Substitutions in a nanobody against a DUF4143 domain-containing protein, one mutant at a time

The target is a DUF4143 domain-containing protein from bacteria.

Target sequence: MISRYGKTNEKILSPKKVYVADLGIKNLFTGFRDKGSSFENYVYTKIKNKDPHYIYENGIEIDFITSDKTIIEVKYNSDFNAKQKALFESFSENEKIIIKNIHDIEMLNN

Starting nanobody, with residues numbered in order along the chain: QVQLVESGGSLVQPGGSLRLSCAASGRPLSNFTVGWFRQAPGKEREFVAAIVVISGVTNYADSAKGRFTLSRDNTKNTVYLQMNSLKPDDTAVYYCAALGYNVLYRRESSYAYWGQGTQVTVSS

Every structure described here is a computer prediction, and every outcome comes from scoring the interfaces in those predicted structures, not from a laboratory measurement.

The first mutant is p.Tyr101Phe, in the third complementarity-determining region (CDR3), and its computed binding goes down by a large margin. In the starting design, Tyr101 packs against His103, Glu106 and Met107 of the target and hydrogen-bonds to Glu106. Phenylalanine keeps the aromatic ring but has no hydroxyl, so that hydrogen bond is probably lost. The prediction does not settle on a reliable placement for the mutant, so its new contacts cannot be read. The starting design remains the best design so far.

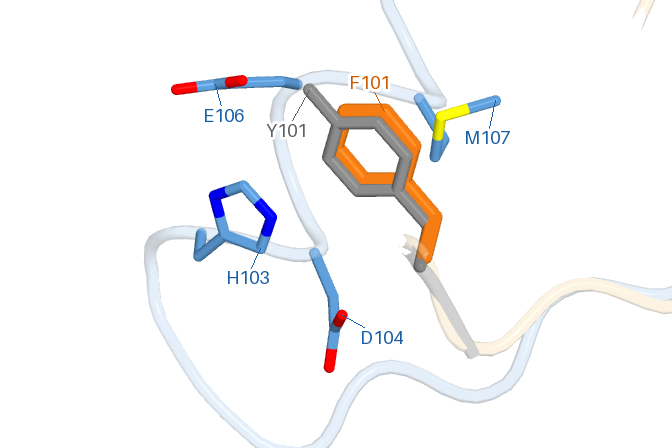
Close-up of p.Tyr101Phe with target residues His103, Asp104, Glu106 and Met107; the old side chain is gray, the new one orange and the target blue. Only one of the repeated predictions is pictured each time, with dashes for its possible hydrogen bonds; the text counts only contacts that most of the models share.

The second mutant, p.Gly56His/p.Arg107Gly, pairs a substitution in CDR2 with one in CDR3. Computed binding falls far below that of the best design so far, which stays unchanged. Before the change, the backbone of binder Gly56 hydrogen-bonds to target Lys85, and binder Arg107 forms a salt bridge with target Glu95. Glycine has no charged side chain, so the salt bridge cannot survive at position 107, which may contribute to the drop. With two substitutions made together and no dependable model of the mutant, neither can be blamed alone.

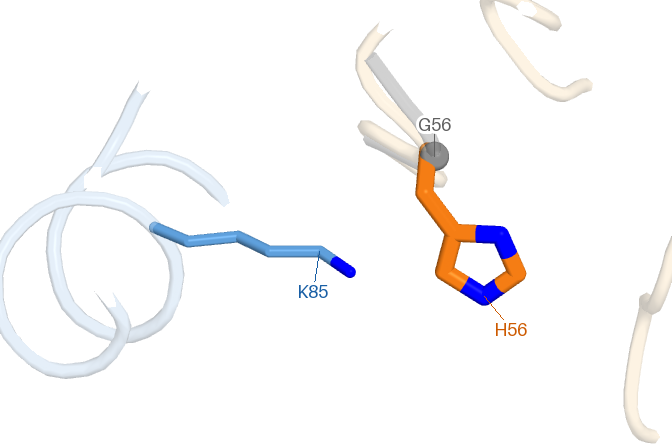
Close-up of p.Gly56His, laid onto the earlier design's pose, with target residue Lys85.

Next comes p.Leu104Phe, a single CDR3 substitution, and computed binding goes down, though not as steeply as in the first two mutants. Leu104 sits against a target strand: its backbone pairs with that of Lys96 through a hydrogen bond, and its side chain packs on the same residue. Phenylalanine is also hydrophobic but bulkier, so a poorer fit is a plausible cause. The mutant's own position on the target is too uncertain to test this, and leucine is kept.

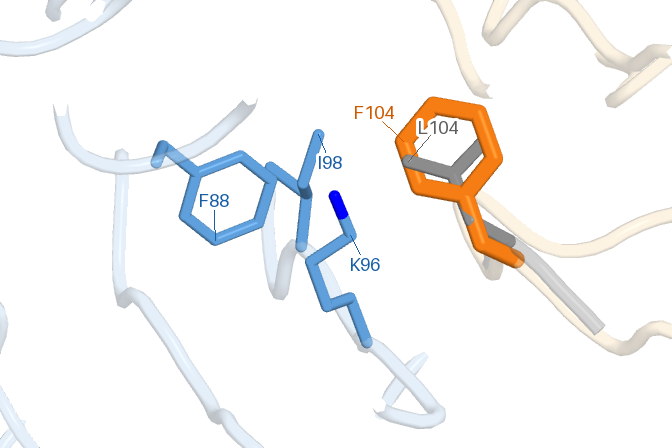
Close-up of p.Leu104Phe with target residues Phe88, Lys96 and Ile98.

In p.Gly56Val/p.Arg106Asn, CDR2 and CDR3 change together again, and computed binding goes down sharply. Gly56 offers only its backbone hydrogen bond to target Lys85. Arg106 does more: its side chain hydrogen-bonds to the backbone of target Ser92 and forms a salt bridge with Glu93, while its backbone hydrogen-bonds to Glu95. Asparagine is polar but uncharged, so it cannot replace the salt bridge, a likely part of the loss. The pair does not show how much the valine matters, and neither substitution is carried forward.

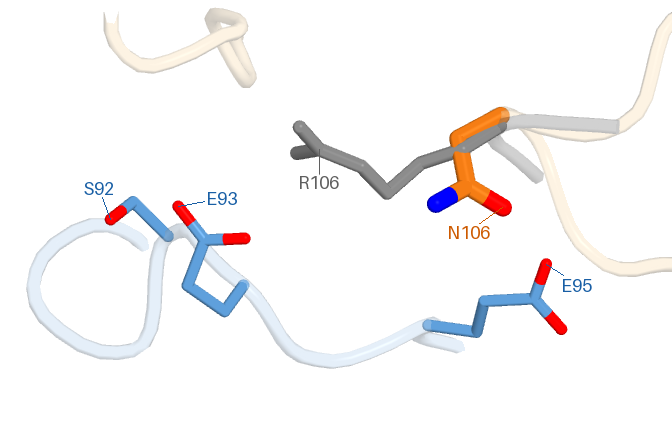
Close-up of p.Arg106Asn, laid onto the earlier design's pose, with target residues Ser92, Glu93 and Glu95.

The mutant p.Ser55Tyr/p.Arg107Phe also spans CDR2 and CDR3, and its computed binding is lower than that of the best design so far. Ser55 makes only faint contact with target Lys85 and Ile98, whereas Arg107 holds its salt bridge with Glu95. Phenylalanine removes the positive charge facing that glutamate, which may hurt. The large tyrosine at position 55 could matter as well, but the two effects are not separated, and the predicted placement is unreliable. The starting design is retained.

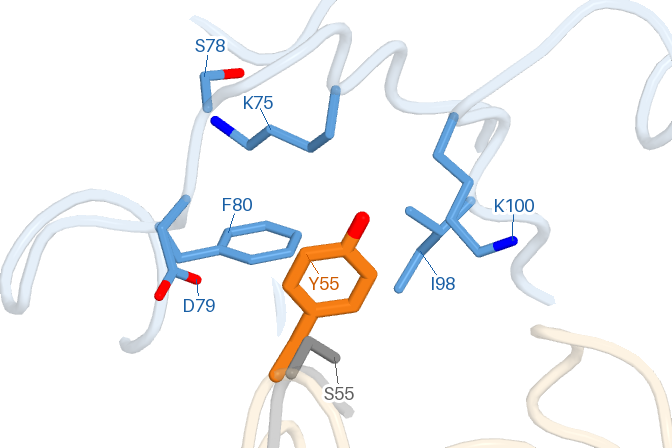
Close-up of p.Ser55Tyr with target residues Lys75, Ser78, Asp79, Phe80, Ile98 and Lys100.

With p.Arg106Gly, the CDR3 arginine is replaced on its own, and computed binding drops by a large margin. The starting arginine reaches the Ser92 backbone and Glu93 with its side chain, and Glu95 through its own backbone. Glycine has no side chain to make the first two contacts, so losing the positive charge beside Glu93 is a reasonable explanation. Because nothing else changes, the drop belongs to this position, although the mutant has no trustworthy model to show what replaces the old contacts. Arg106 stays.

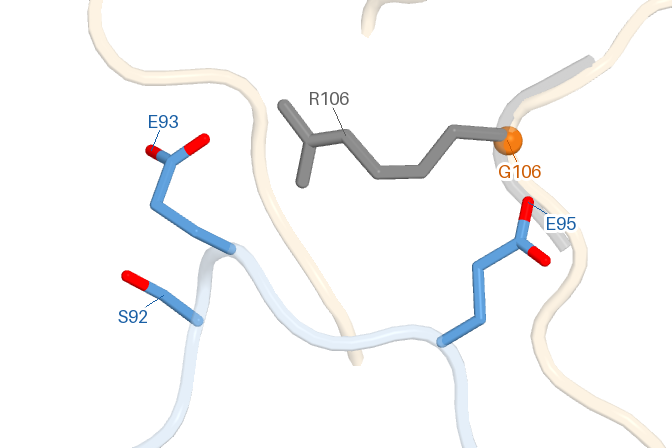
Close-up of p.Arg106Gly, laid onto the earlier design's pose, with target residues Ser92, Glu93 and Glu95.

Four substitutions arrive together in p.Phe32Tyr/p.Val53Thr/p.Val103Thr/p.Arg107Lys, and computed binding goes down steeply. Phe32 in CDR1 and Val53 in CDR2 have no lasting contact with the target beforehand. In CDR3, Val103 packs on target Ile97 and Met107, and Arg107 bridges to Glu95. Lysine preserves the positive charge, but threonine puts a more polar side chain against two hydrophobic residues, which may be unfavorable. The four effects cannot be disentangled, the new pose is unclear, and none of the substitutions is kept.

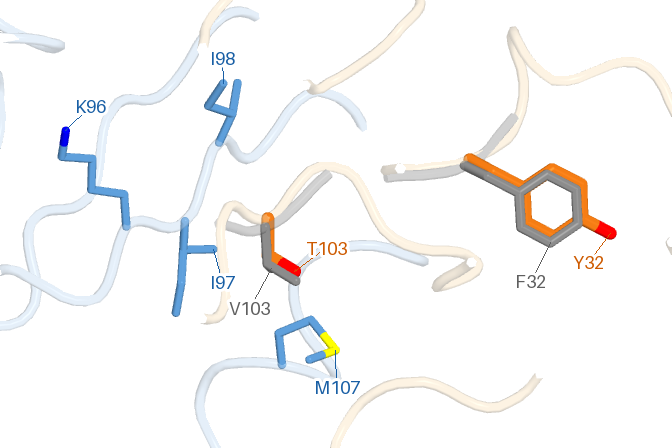
Close-up of p.Val103Thr and p.Phe32Tyr with target residues Lys96, Ile97, Ile98 and Met107.

The mutant p.Gly56Asp/p.Asn102Arg places a new charge in CDR2 and another in CDR3, and computed binding goes down. Gly56 starts with its backbone hydrogen bond to target Lys85. Asn102 pairs backbone to backbone with Ile98, packs on Ile98 and Asp104, and hydrogen-bonds to Asp104. Both new charges lie near target residues of opposite charge, so simple electrostatics does not account for the result. Nor does the model, which fails to fix the mutant's position. The best design so far is still the starting one.

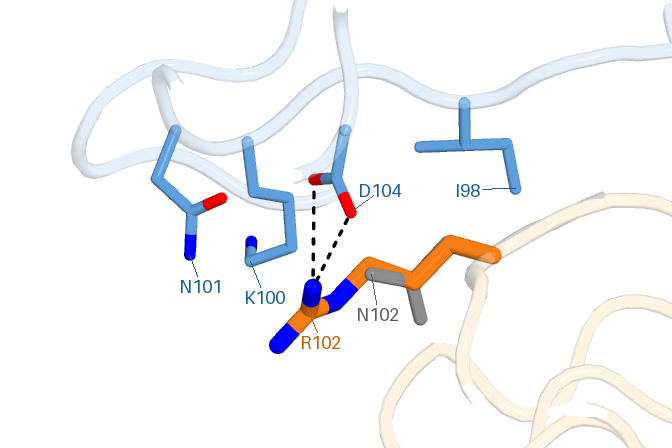
Close-up of p.Asn102Arg with target residues Ile98, Lys100, Asn101 and Asp104.

A single CDR3 substitution follows, p.Asn102Ile, and computed binding goes down by a large margin. The original asparagine joins backbone pairing with Ile98 to a hydrogen bond with Asp104. Isoleucine could still pack on Ile98, but its side chain is wholly nonpolar and cannot hydrogen-bond to the charged Asp104, which probably costs something. This position alone accounts for the change in outcome, even though the mutant's contacts remain unresolved. Asn102 is retained.

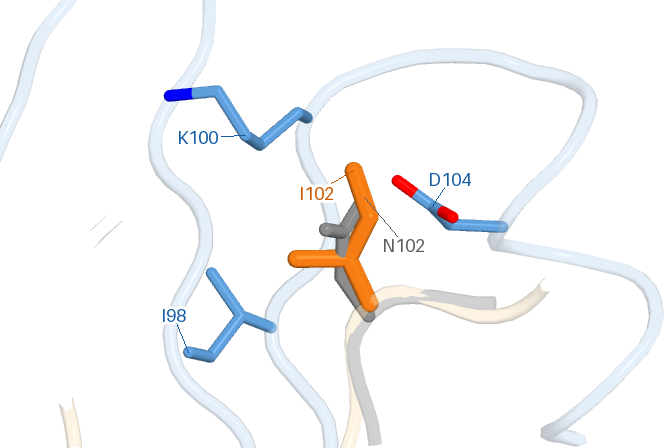
Close-up of p.Asn102Ile, laid onto the earlier design's pose, with target residues Ile98, Lys100 and Asp104.

The mutant p.Tyr105Phe alters one CDR3 residue, and computed binding goes up, making it the new best design so far. Tyr105 packs on target Glu95 and Met107. Phe105 keeps both contacts and adds packing on Ile97, while binder Asn59 gains packing on Ser92. Removing the hydroxyl makes the ring less polar, which plausibly suits the hydrophobic Ile97 and Met107. Phe105 is carried forward.

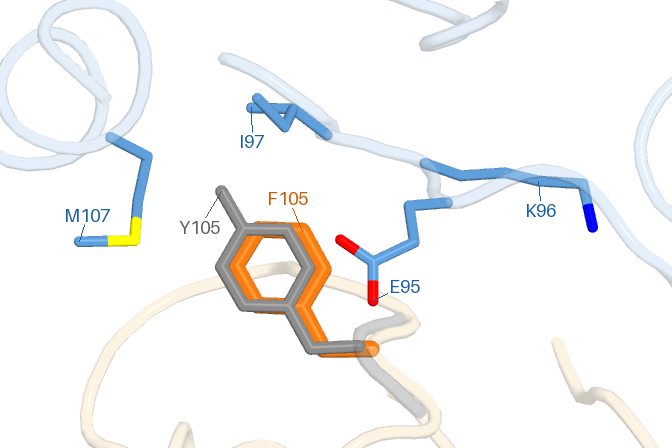
Close-up of p.Tyr105Phe with target residues Glu95, Lys96, Ile97 and Met107.

Built on that design, p.Ser55Asp/p.Ser110Arg changes CDR2 and CDR3, and computed binding goes up again. Ser55 previously has only a weak touch on target Phe80 and Ile98, and Ser110 has no steady contact. Asp55 now packs on target Lys100 and forms a salt bridge with it, despite lying near the like-charged Asp79. Arg110 forms a salt bridge with Glu95, and its side chain hydrogen-bonds to the backbone of target Asn110. Elsewhere, Lys65 gains a hydrogen bond to Ser92 and the Arg107 backbone one to Glu95, while the Asn102 backbone loses one to Asp104. The new pairs of opposite charges may explain the gain, but the two substitutions are not tested apart. Both are carried forward.

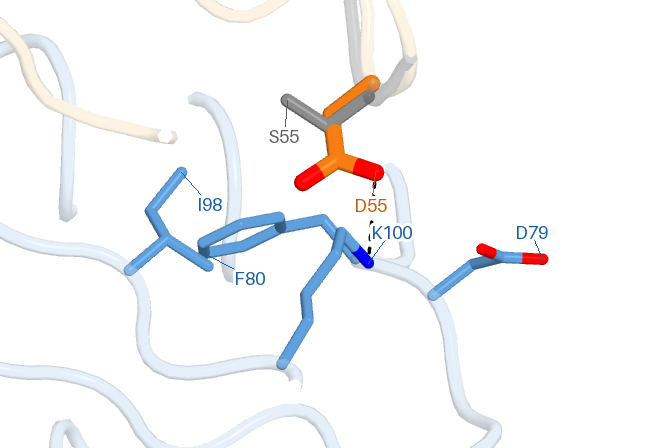
Close-up of p.Ser55Asp with target residues Asp79, Phe80, Ile98 and Lys100.

In p.Ile54Thr/p.Val57Ser/p.Leu104Tyr/p.Arg110Tyr, two CDR2 and two CDR3 residues change, and computed binding goes down sharply. Ile54 packs on target Lys100. Val57 has a broader hydrophobic role, packing on Phe80, Lys85, Phe88, Glu89 and Ile98. Leu104 pairs with and packs on Lys96, and Arg110 holds Glu95 and the Asn110 backbone. Serine is smaller and more polar than valine, so weaker packing at position 57 is one possible cause among several. The prediction gives no clear view of the new interface, and the best design so far is unchanged.

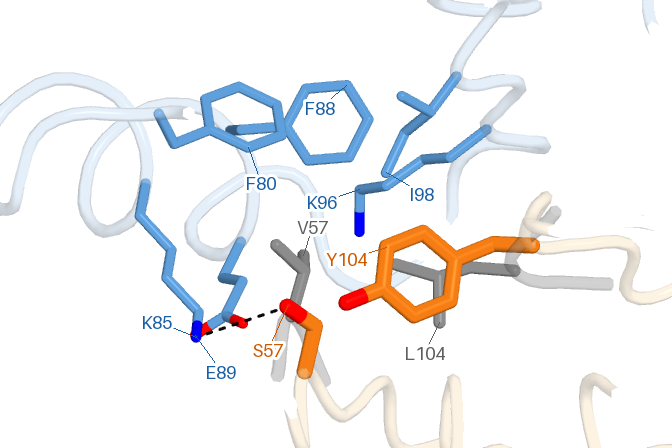
Close-up of p.Leu104Tyr and p.Val57Ser with target residues Phe80, Lys85, Phe88, Glu89, Lys96 and Ile98.

The next mutant is p.Gly56Val/p.Asn102Tyr/p.Val103Ala/p.Arg106Lys, with one CDR2 and three CDR3 substitutions, and computed binding goes up. Val56 keeps the backbone hydrogen bond to target Lys85. Tyr102 keeps the backbone pairing with Ile98 and the packing on Ile98, Lys100 and Asp104, but not the hydrogen bond to Asp104. Ala103 still packs on Ile97 but no longer on Met107. Lys106 preserves the salt bridge with Glu93 while losing the Ser92 and Glu95 hydrogen bonds. Ile54 loses its packing on Lys100, Gly100 its backbone hydrogen bond to His103, and Tyr101 its packing on His103. With more contacts lost than gained, the contact list does not explain the improvement, and no single substitution can claim it. All four are carried forward.

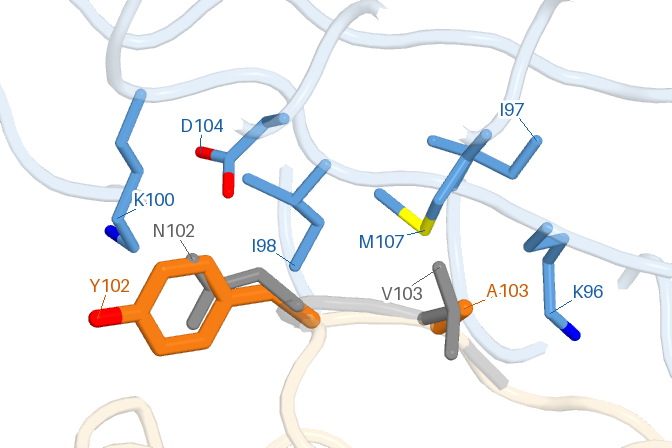
Close-up of p.Asn102Tyr and p.Val103Ala with target residues Lys96, Ile97, Ile98, Lys100, Asp104 and Met107.

For p.Pro28Thr/p.Leu99Val, in CDR1 and CDR3, computed binding stays about the same. Neither position has a steady contact with the target before or after, which fits the flat result. The backbones of Lys106 and Arg107 each gain a hydrogen bond to target Glu95, yet no improvement follows. The best design so far keeps Pro28 and Leu99.

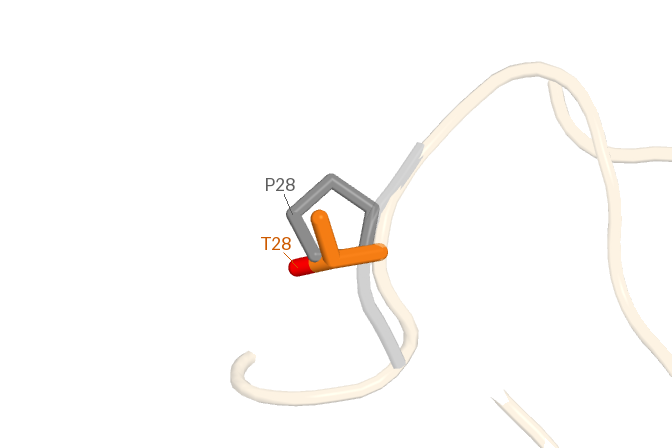
Close-up of p.Pro28Thr, with no target residue close enough to be drawn.

The mutant p.Ile54Val/p.Leu104Pro/p.Phe105Leu/p.Arg110Ser combines one CDR2 substitution with three in CDR3, and computed binding goes down by a large margin. Ile54 only grazes target Lys100 by this stage. Leu104 pairs with Lys96, Phe105 packs on Glu95 and Ile97, and Arg110 bridges to Glu95. Proline restricts the backbone and could disturb the pairing with Lys96. The aromatic ring and the positive charge vanish at the same time, however, so the blame cannot be divided, and no firm pose emerges. None of the four is kept.

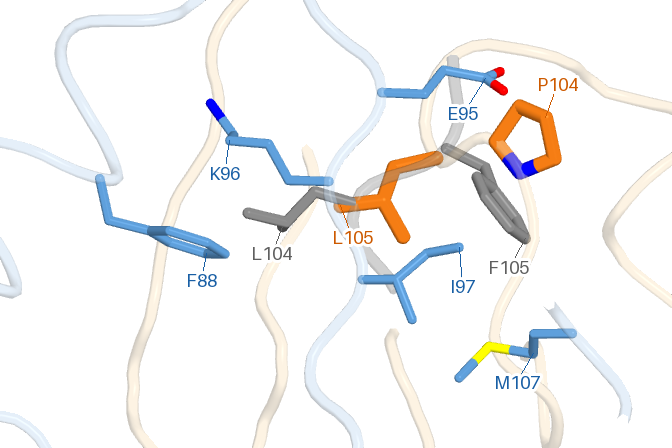
Close-up of p.Leu104Pro and p.Phe105Leu, laid onto the earlier design's pose, with target residues Phe88, Glu95, Lys96, Ile97 and Met107.

The last mutant is p.Tyr101Gly, in CDR3, and computed binding is essentially unchanged. Tyr101 hydrogen-bonds to target Glu106 and packs on Glu106 and Met107; Gly101 has only a trace of contact with Met107. The backbones of Lys106 and Arg107 gain hydrogen bonds to Glu95, and Arg110 packs on target Asn110. Since p.Tyr101Phe causes a large drop in the starting design, the importance of this side chain may depend on the residues around it; the contacts do not settle the matter. Tyr101 remains in the best design.

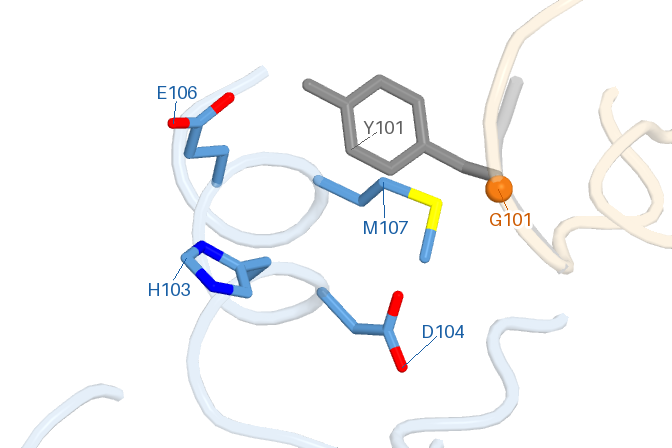
Close-up of p.Tyr101Gly with target residues His103, Asp104, Glu106 and Met107.

The best design overall is the mutant that introduced Val56, Tyr102, Ala103 and Lys106, on top of Asp55, Phe105 and Arg110. Its computed binding is far above that of the starting design, and its interface is predicted with confidence. Final sequence: QVQLVESGGSLVQPGGSLRLSCAASGRPLSNFTVGWFRQAPGKEREFVAAIVVIDVVTNYADSAKGRFTLSRDNTKNTVYLQMNSLKPDDTAVYYCAALGYYALFKRESRYAYWGQGTQVTVSS

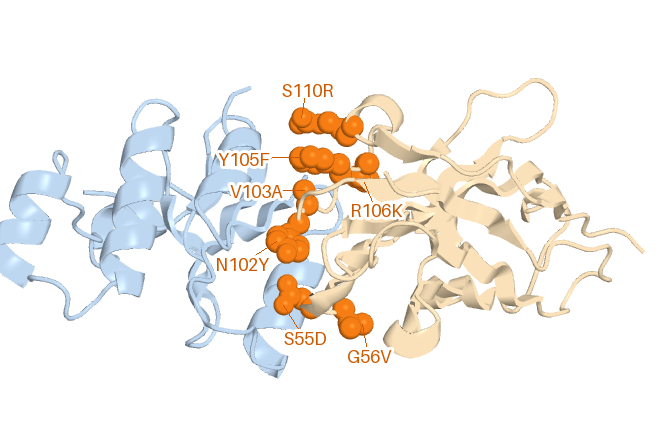
The whole final complex, with the target pale blue, the binder pale orange and the side chains that differ from the start shown as orange spheres.

What the predictions favor is a binder that lines CDR3 along the target strand at Lys96, Ile97 and Ile98, with CDR2 beside it. Leucine at position 104 is the safest choice: phenylalanine alone lowers computed binding, and tyrosine and proline appear only in mutants that fall sharply. Position 105 favors phenylalanine over tyrosine, while leucine there is tested only in company. Position 102 accepts tyrosine within a successful combination, but isoleucine alone does badly. At position 103, small nonpolar alanine is tolerated; threonine remains doubtful because it was tested with other changes.

Charge matters at the edges. Position 106 calls for a positive side chain facing Glu93: lysine works in combination, whereas glycine alone is costly. Arginine at position 110 facing Glu95, and aspartate at position 55 facing Lys100, arrive together in an improved design, so their separate value is unknown. Arg107 is best left alone for now, since every mutant replacing it does worse, though never as a single substitution.

In CDR2, Val57 packs widely on the target and is worth keeping, although serine there is tested only alongside other changes. Valine at position 56 is acceptable in the best design. Tyr101 is the open question, with phenylalanine harmful early and glycine neutral late. Above all, the predictions advise against removing positive charge beside Glu93 or disturbing the backbone pairing at Lys96 and Ile98.